Interviewer: A glutamate on a strand of the target, an ASCH domain-containing protein from Nostocales, offers a binder both backbone hydrogen bonds and a charged side chain.

The target is: MIMFENILMLSIKPKYAAMILSGEKKVELRRVRTRLKHGDLVLVYVSSPIKALVATFQVDNIVQSEIKAIPKDLNDFWTRIENIAGISCHEYKTYYNNASTIVAIFIKNLKELNDPIELETLRATIPRFQPPQSYRYLKHSEIQLFESLIQDISVISPTKK

The starting nanobody, numbered sequentially along its chain, is: QVQLVESGGGLVQAGGSLRLSCAASGRTSSIFNMGWFRQAPGKEREFVAAIFLYGDLTYYADSVKGRFTISRDNAKNTVYLQMNSLKPEDTAVYYCAASKLFSALTSVSDANYWGQGTQVTVSS

Here is the predicted structure of the unmutated complex.
């Protein structure tokens, strides 16, 4: 039994979620600082047109650093992650153009739900549920509901379809 | 429930080309990957190619890279396999498959739905 004080729901575009779940992408890149630390639980919410919770993972490591005005700092970090970032060098440089902060969330204990939990189901189950635009932390009132919901869904029922 | 219907198989001479089609119907919003597997007589069904339906992610078996191209037409809920430079070793029944998972559909165990299969025969 694992009890989490803070759970982050992360909105990810369909392509990058698929790359994470296929093992091609092992780090998620962002530009806004988080409170995440090693071992924290992250819920993967896939944005439009999917609009569903599809996976969970735990933070293996997190890097949060100010980007200096010198491109060499970005190039140095890229060389460390290029094989696992799931994006091209061009996409990486474009994403951090004009950014002040780099956030890199390294992924461990990735678990794909056997059935995605669609937004309609989330709203029907969780009072006043709001999906993340980029990310958000679950409220205390949501945490136990999500833990129960994930446990129920992660057990496949082969007779339902 | 998702139904998959293949078409486009046939007899072709070595070096020739064929294009397979797989039309999906039913609850197609519940699948995220489609692909092709093949089975030659006396052999296990093996992965050929797969495509993620909500992006430009494609996957190929080493034996077909550079010769086969998988593509999709979302308006028609249809996936295609363009097979070029065909060899006698490509002779098999080709099966369309679909998966309810985001992870790549590269193993038989990943598939939730199968088509009936279409025969491809490549003569010398």
């Amino acid at each position: 039994m694992i009890m989490f004080e803070n759970i982050l729901m992360l909105s990810i575009k369909p392509k990058y979620a698929a790359m994470i779940l296929s093992g091609e992408k092992k780090v998620e890149l962002r530009r806004v600082r988080t409170r995440l630390k090693h071992g924290d639980l992250v819920l993967v919410y896939v944005s439009s047109p999917i609009k569903a919770l599809v996976a969970t993972f735990q933070v293996d490591n997190i890097v949060q650093s100010e980007i200096k005005a010198i491109p060499k700092d970005l190039n140095d970090f890229w060389t460390r992650i290029e094989n696992i970032a799931g994006i091209s060098c061009h996409e990486y440089k474009t994403y951090y153009n004009n950014a002040s902060t780099i956030v890199a969330i390294f992924i461990k204990n990735l678990k794909e739900l056997n059935d995605p939990i669609e937004l309609e189901t989330l709203r029907a189950t969780i009072p006043r549920f709001q999906p993340p635009q980029s990310y958000r932390y679950l409220k205390h009132s949501e945490i136990q509901l999500f833990e129960s919901l994930i446990q129920d869904i992660s057990v496949i029922s082969p007779t339902k379809k | 429930q998702v139904q998959l219907v293949e078409s486009g198989g046939g007899l072709v001479q070595a070096g020739g080309s064929l294009r397979l089609s797989c039309a999906a119907s039913g609850r197609t919003s519940s699948i995220f990957n489609m692909g092709w597997f093949r089975q030659a007589p006396g052999k296990e069904r093996e992965f050929v190619a797969a495509i993620f339906l909500y992006g430009d992610l494609t996957y190929y078996a080493d034996s077909v890279k550079g010769r086969f191209t998988i593509s999709r037409d979302n308006a028609k809920n249809t996936v295609y396999l363009q097979m070029n430079s065909l060899k006698p070793e490509d002779t098999a029944v080709y099966y369309c498959a679909a998966s309810k998972l985001f992870s790549a559909l590269t193993s038989v165990s990943d598939a939730n739905y199968w088509g009936q299969g279409t025969q491809v025969t490549v003569s010398s």

Designer: That glutamate is Glu112. Every structure and outcome here comes from prediction, with nothing measured in a lab. Each step is compared with the incumbent, the best design so far.

Interviewer: True or false: A104S, in CDR3, strengthens predicted binding.

Designer: False; it gets much weaker. Ala104 makes a backbone hydrogen bond to the target's Ser22, while serine keeps no lasting contact. Its hydroxyl may fit poorly there.

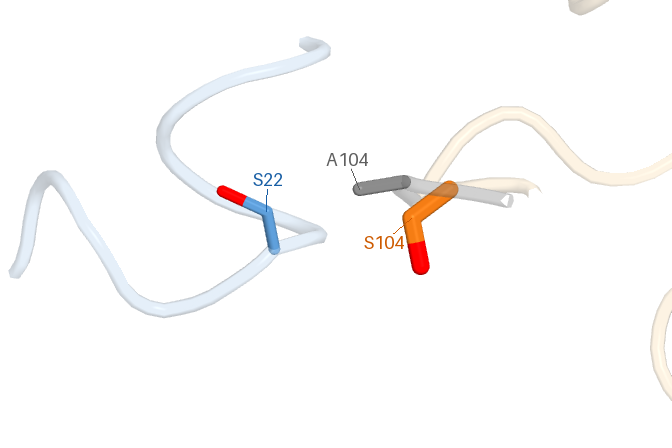
A104S beside Ser22, with the old side chain gray, the new one orange and target residues blue. In every panel, a dashed line is a polar contact in that particular model; some don't hold up in repeat predictions, and the text doesn't count them.

Interviewer: How would binding shift with S103G, next door?

Designer: It is predicted to strengthen, so Gly103 stays. Serine touches the target's Leu21 and bonds to Glu112 through both side chain and backbone; glycine keeps only the backbone bond. Ala104 also loses its bond to Ser22, so the contacts don't explain the gain.

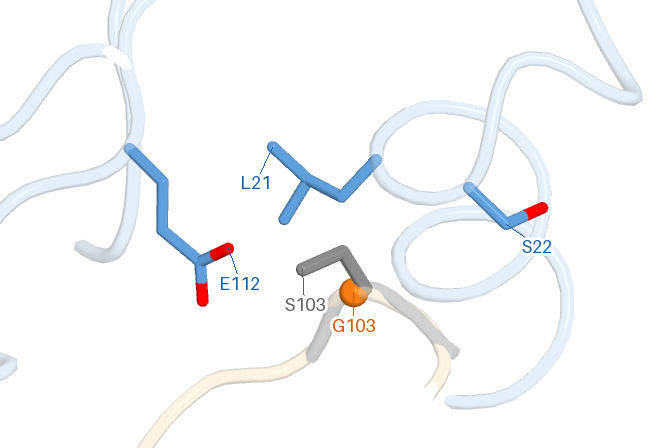
S103G with the target's Leu21, Ser22 and Glu112.

Interviewer: Is F32K, in CDR1, predicted to improve on the incumbent?

Designer: No, they are roughly equal, and Phe32 remains. Its ring rests against the target's Ile50 and Pro116. Lysine keeps only Ile50, suggesting that the Pro116 contact is dispensable.

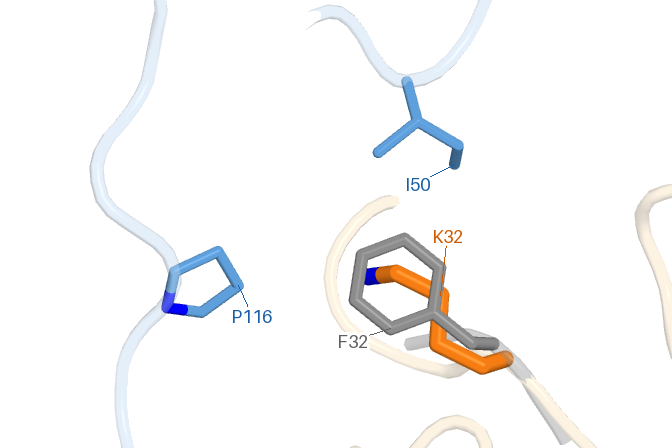
F32K with the target's Ile50 and Pro116.

Interviewer: Might A104T be expected to bind more poorly?

Designer: Yes, far more poorly. Threonine sits against the target's Ser22, which alanine now only grazes, yet closer contact doesn't help. Both hydroxyl-bearing replacements suffer, so this spot probably prefers something small and nonpolar.

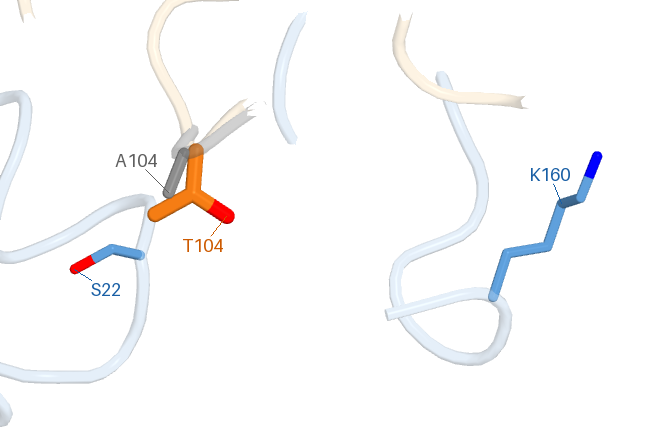
A104T with the target's Ser22 and Lys160.

Interviewer: True or false: L57S in CDR2, together with F102W in CDR3, strengthens predicted binding.

Designer: False; it drops sharply. Leu57 covers the target's Lys15 and Met19, and Phe102 fills a hydrophobic pocket formed by Ala17, Ala18, Leu21, Val46, Ile50 and Val54. The variant has no reliable placement. Tryptophan may be too bulky, but either replacement could be responsible.

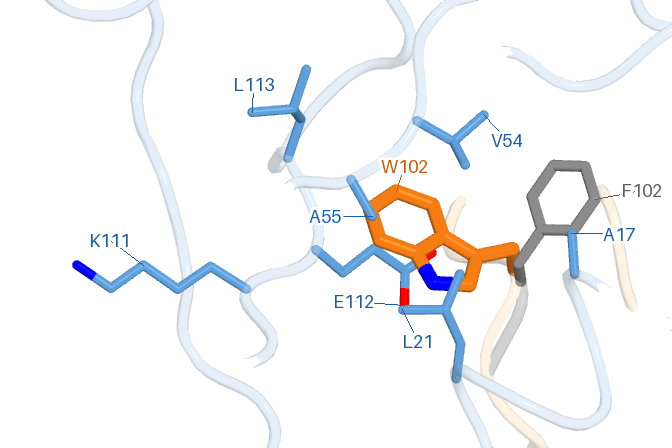
F102W laid onto the earlier design's pose, with target residues including Ala17, Leu21 and Val54.

Interviewer: How would binding shift with L57F?

Designer: It is predicted to weaken greatly. The ring leaves the target's Lys15 and Met19 for Ser22 and Glu24. The binder also loses Tyr59's hydrogen bond to Glu24 and Asp56's salt bridge to Lys15, so the larger side chain seems to disturb its neighbors.

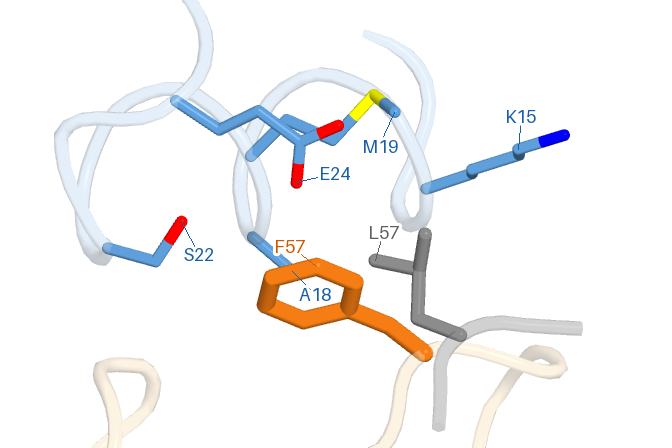
L57F with target residues including Lys15, Met19, Ser22 and Glu24.

Interviewer: Is F52V, also in CDR2, a predicted improvement?

Designer: No, a long way backward. Phe52 lies against the target's Pro14 and Ala18, and with valine the binder's position becomes uncertain. Valine is probably too short to cover that helical surface.

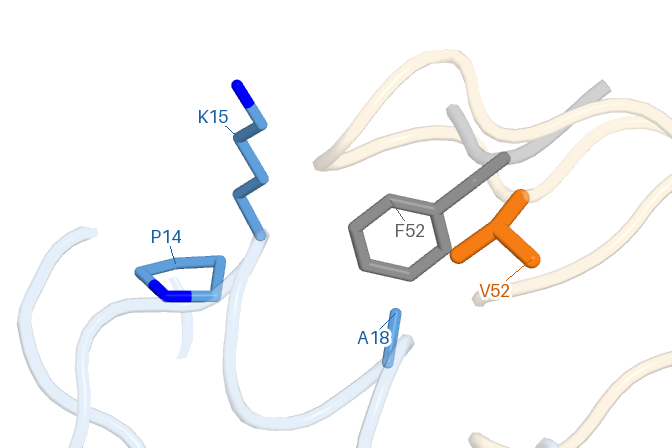
F52V with the target's Pro14, Lys15 and Ala18.

Interviewer: Might F102L be expected to bind more poorly?

Designer: No; it should bind better, and Leu102 joins the incumbent. It gives up the target's Ala17 and Ala18 but keeps Leu21, Val46, Ile50, Val54 and the backbone bond to Glu112. A smaller hydrophobe may sit more comfortably, even though the binder's Asp56 loses its salt bridge.

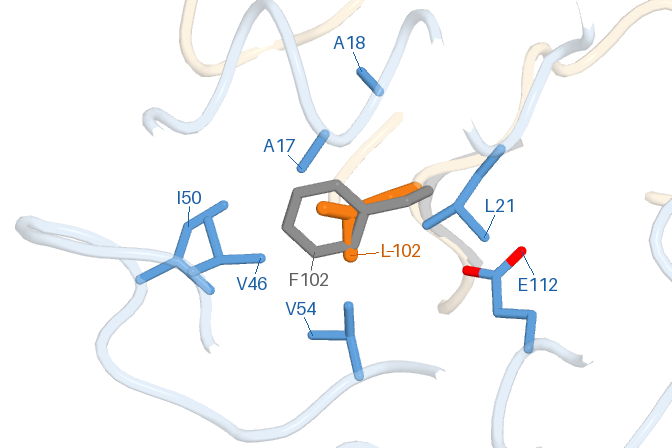
F102L with target residues including Leu21, Val46, Ile50, Val54 and Glu112.

Interviewer: True or false: N33R, in CDR1, strengthens predicted binding.

Designer: False; it is essentially unchanged, so the incumbent stands. Asparagine has no lasting target contact, and arginine only brushes Ala18 and Ser22. Meanwhile, the binder's Leu102 slips away from Val46 and Ile50.

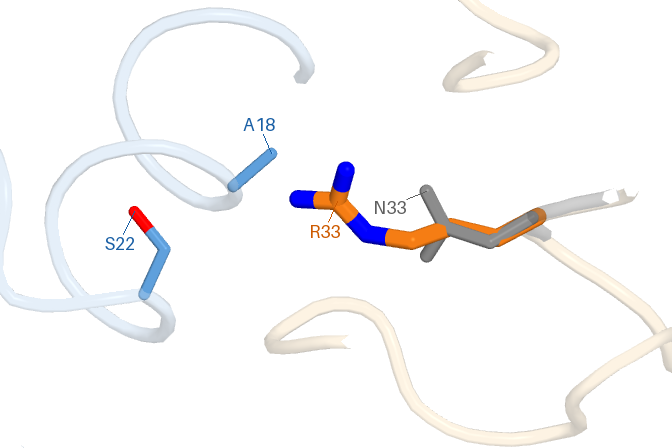
N33R with the target's Ala18 and Ser22.

Interviewer: How would binding shift with N33R plus S99R, in CDR3?

Designer: It is predicted to strengthen, and both are kept. Neither original residue holds the target. Now Arg33 hydrogen-bonds to Ala18's backbone, Arg99 skims Glu112, and the binder's Ala104 settles against Ser22, although Leu102 again loses Val46 and Ile50. Since N33R alone is neutral, Arg99 seems to matter, either by itself or through the pairing.

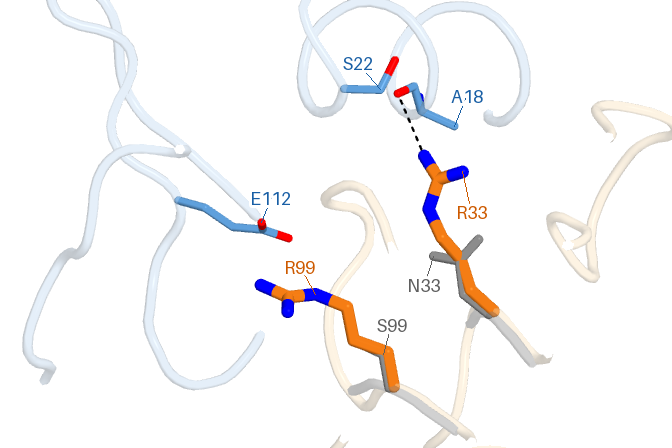
N33R and S99R with the target's Ala18, Ser22 and Glu112.

Interviewer: Is F52I predicted to improve on this incumbent?

Designer: No, it is far worse. Isoleucine keeps the target's Ala18 but misses Pro14, and the binder's Leu57 loses Lys15. A new salt bridge from Arg99 to Glu112 doesn't compensate. As with valine, a branched side chain seems a poor substitute for the flat ring.

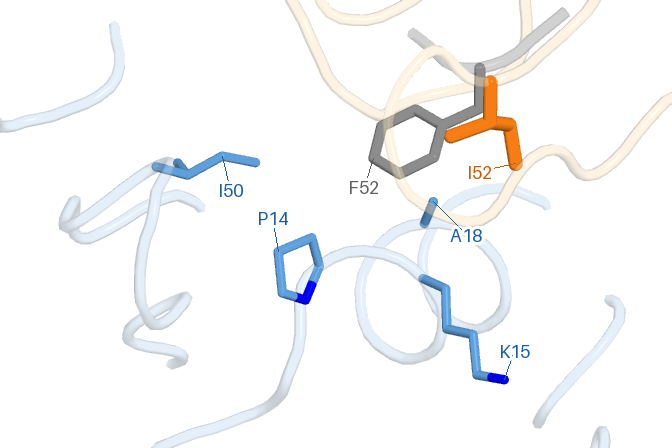
F52I with the target's Pro14, Lys15, Ala18 and Ile50.

Interviewer: Might F52Y with L101Y, in CDR3, be expected to bind more poorly?

Designer: Yes, much more poorly. In the incumbent, Phe52 covers the target's Pro14 and Ala18, while Leu101 leans on Glu112. With both tyrosines, no dependable arrangement emerges, and the blame can't be divided.

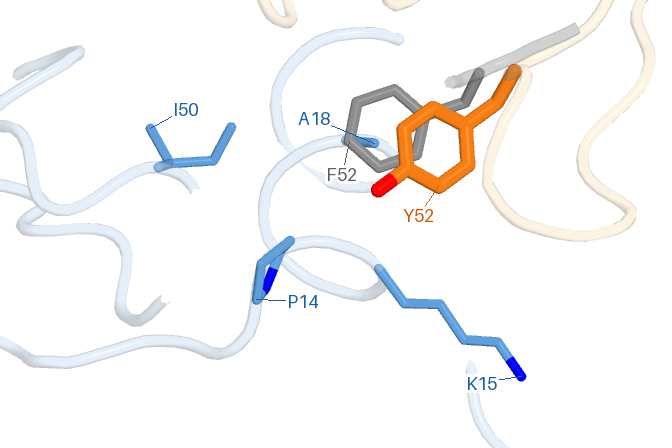
F52Y with the target's Pro14, Lys15, Ala18 and Ile50.

Interviewer: True or false: L102K strengthens predicted binding.

Designer: False; it weakens drastically. Leucine nestles against the target's Leu21 and Val54, whereas the lysine variant can't be placed with any certainty. Burying a charge in that hydrophobic pocket is probably too costly.

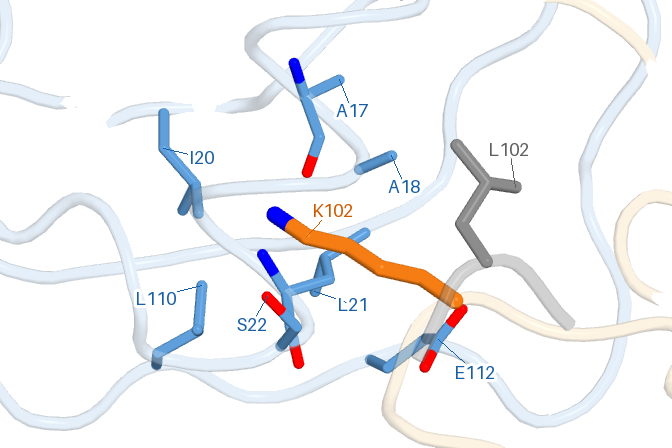
L102K laid onto the earlier design's pose, with target residues including Ala17, Leu21 and Glu112.

Interviewer: How would binding shift with G103S, restoring the original residue?

Designer: It is predicted to stay about level, so glycine remains. Serine regains the target's Leu21 and the extra bond to Glu112, while the binder's Ala104 loses Ser22. Glycine's earlier advantage apparently depends on the surrounding residues.

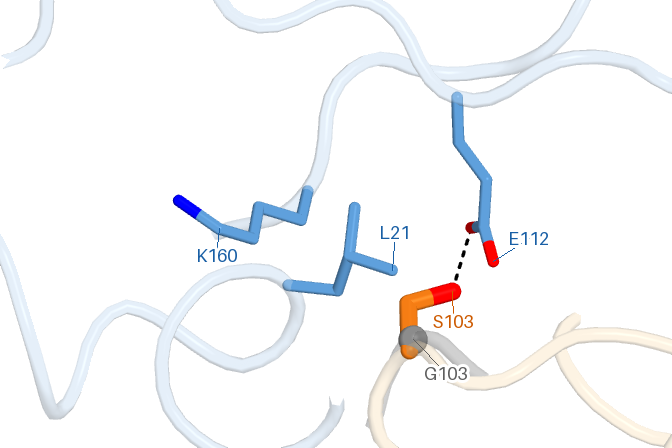
G103S with the target's Leu21, Glu112 and Lys160.

Interviewer: Is L57S with G103R a predicted improvement?

Designer: No, a major setback. Arg103 adds a salt bridge to the target's Glu112, a hydrogen bond to Ser157 and contact with Leu21. But Ser57 lets go of Lys15 and Met19, and the binder's Arg33 and Tyr59 lose their hydrogen bonds. Those losses may outweigh the gains, though neither replacement is tested alone.

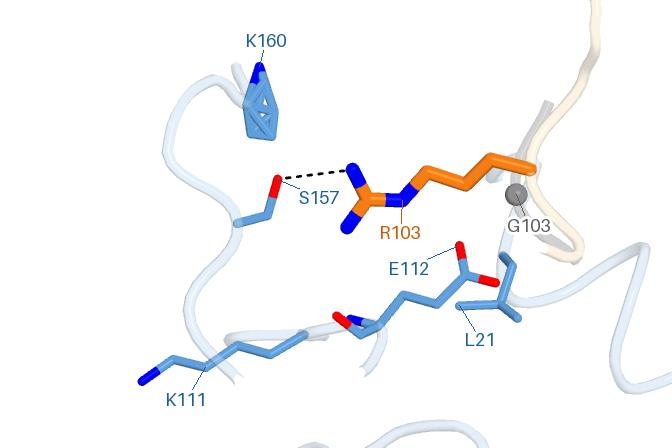
G103R with target residues including Leu21, Glu112 and Ser157.

Interviewer: Might L101I be expected to bind more poorly?

Designer: No; binding should be similar, and leucine stays. Both side chains rest against the target's Glu112, so their branching seems to matter little.

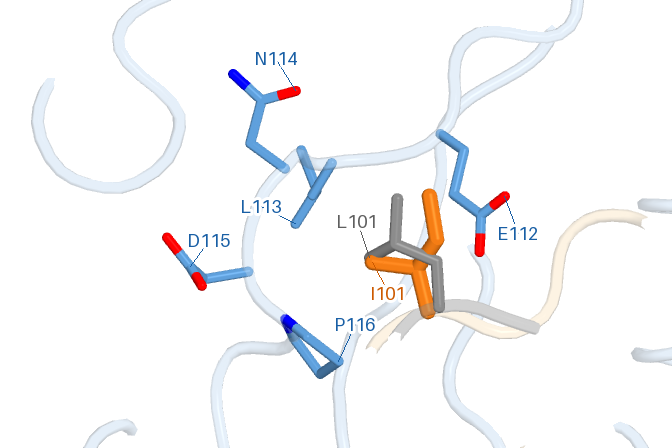
L101I with target residues including Glu112, Asp115 and Pro116.

Interviewer: Which design comes out best overall?

Designer: The one carrying N33R, S99R, F102L and S103G. It is predicted to bind far better than the start, with a confidently modelled interface.

Its sequence is: QVQLVESGGGLVQAGGSLRLSCAASGRTSSIFRMGWFRQAPGKEREFVAAIFLYGDLTYYADSVKGRFTISRDNAKNTVYLQMNSLKPEDTAVYYCAARKLLGALTSVSDANYWGQGTQVTVSS

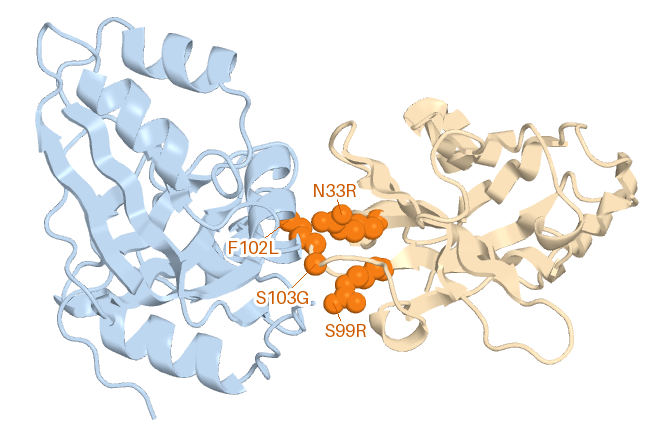
The final complex, with the target pale blue, the binder pale orange and changed side chains as orange spheres.

Interviewer: What does this target want from a binder?

Designer: The predictions favor a CDR3 whose backbone bonds to the target's Glu112 from positions 102 and 103. They prefer leucine at 102 for the pocket around Leu21 and Val54, glycine or serine at 103, and alanine at 104. Against the target's helix, they favor Phe52's ring over Pro14 and Ala18, Leu57 over Lys15 and Met19, and arginine at 33 when paired with Arg99. The binder's Tyr54, beside Pro49 and Ile50, and Tyr59, bonded to Glu24, complete the interface but are never varied. Positions 32 and 101 show some tolerance.

The predictions argue against lysine at 102, serine or threonine at 104, valine or isoleucine at 52, and phenylalanine at 57. They also suggest that extra polar contacts are no substitute for well-fitted hydrophobic side chains.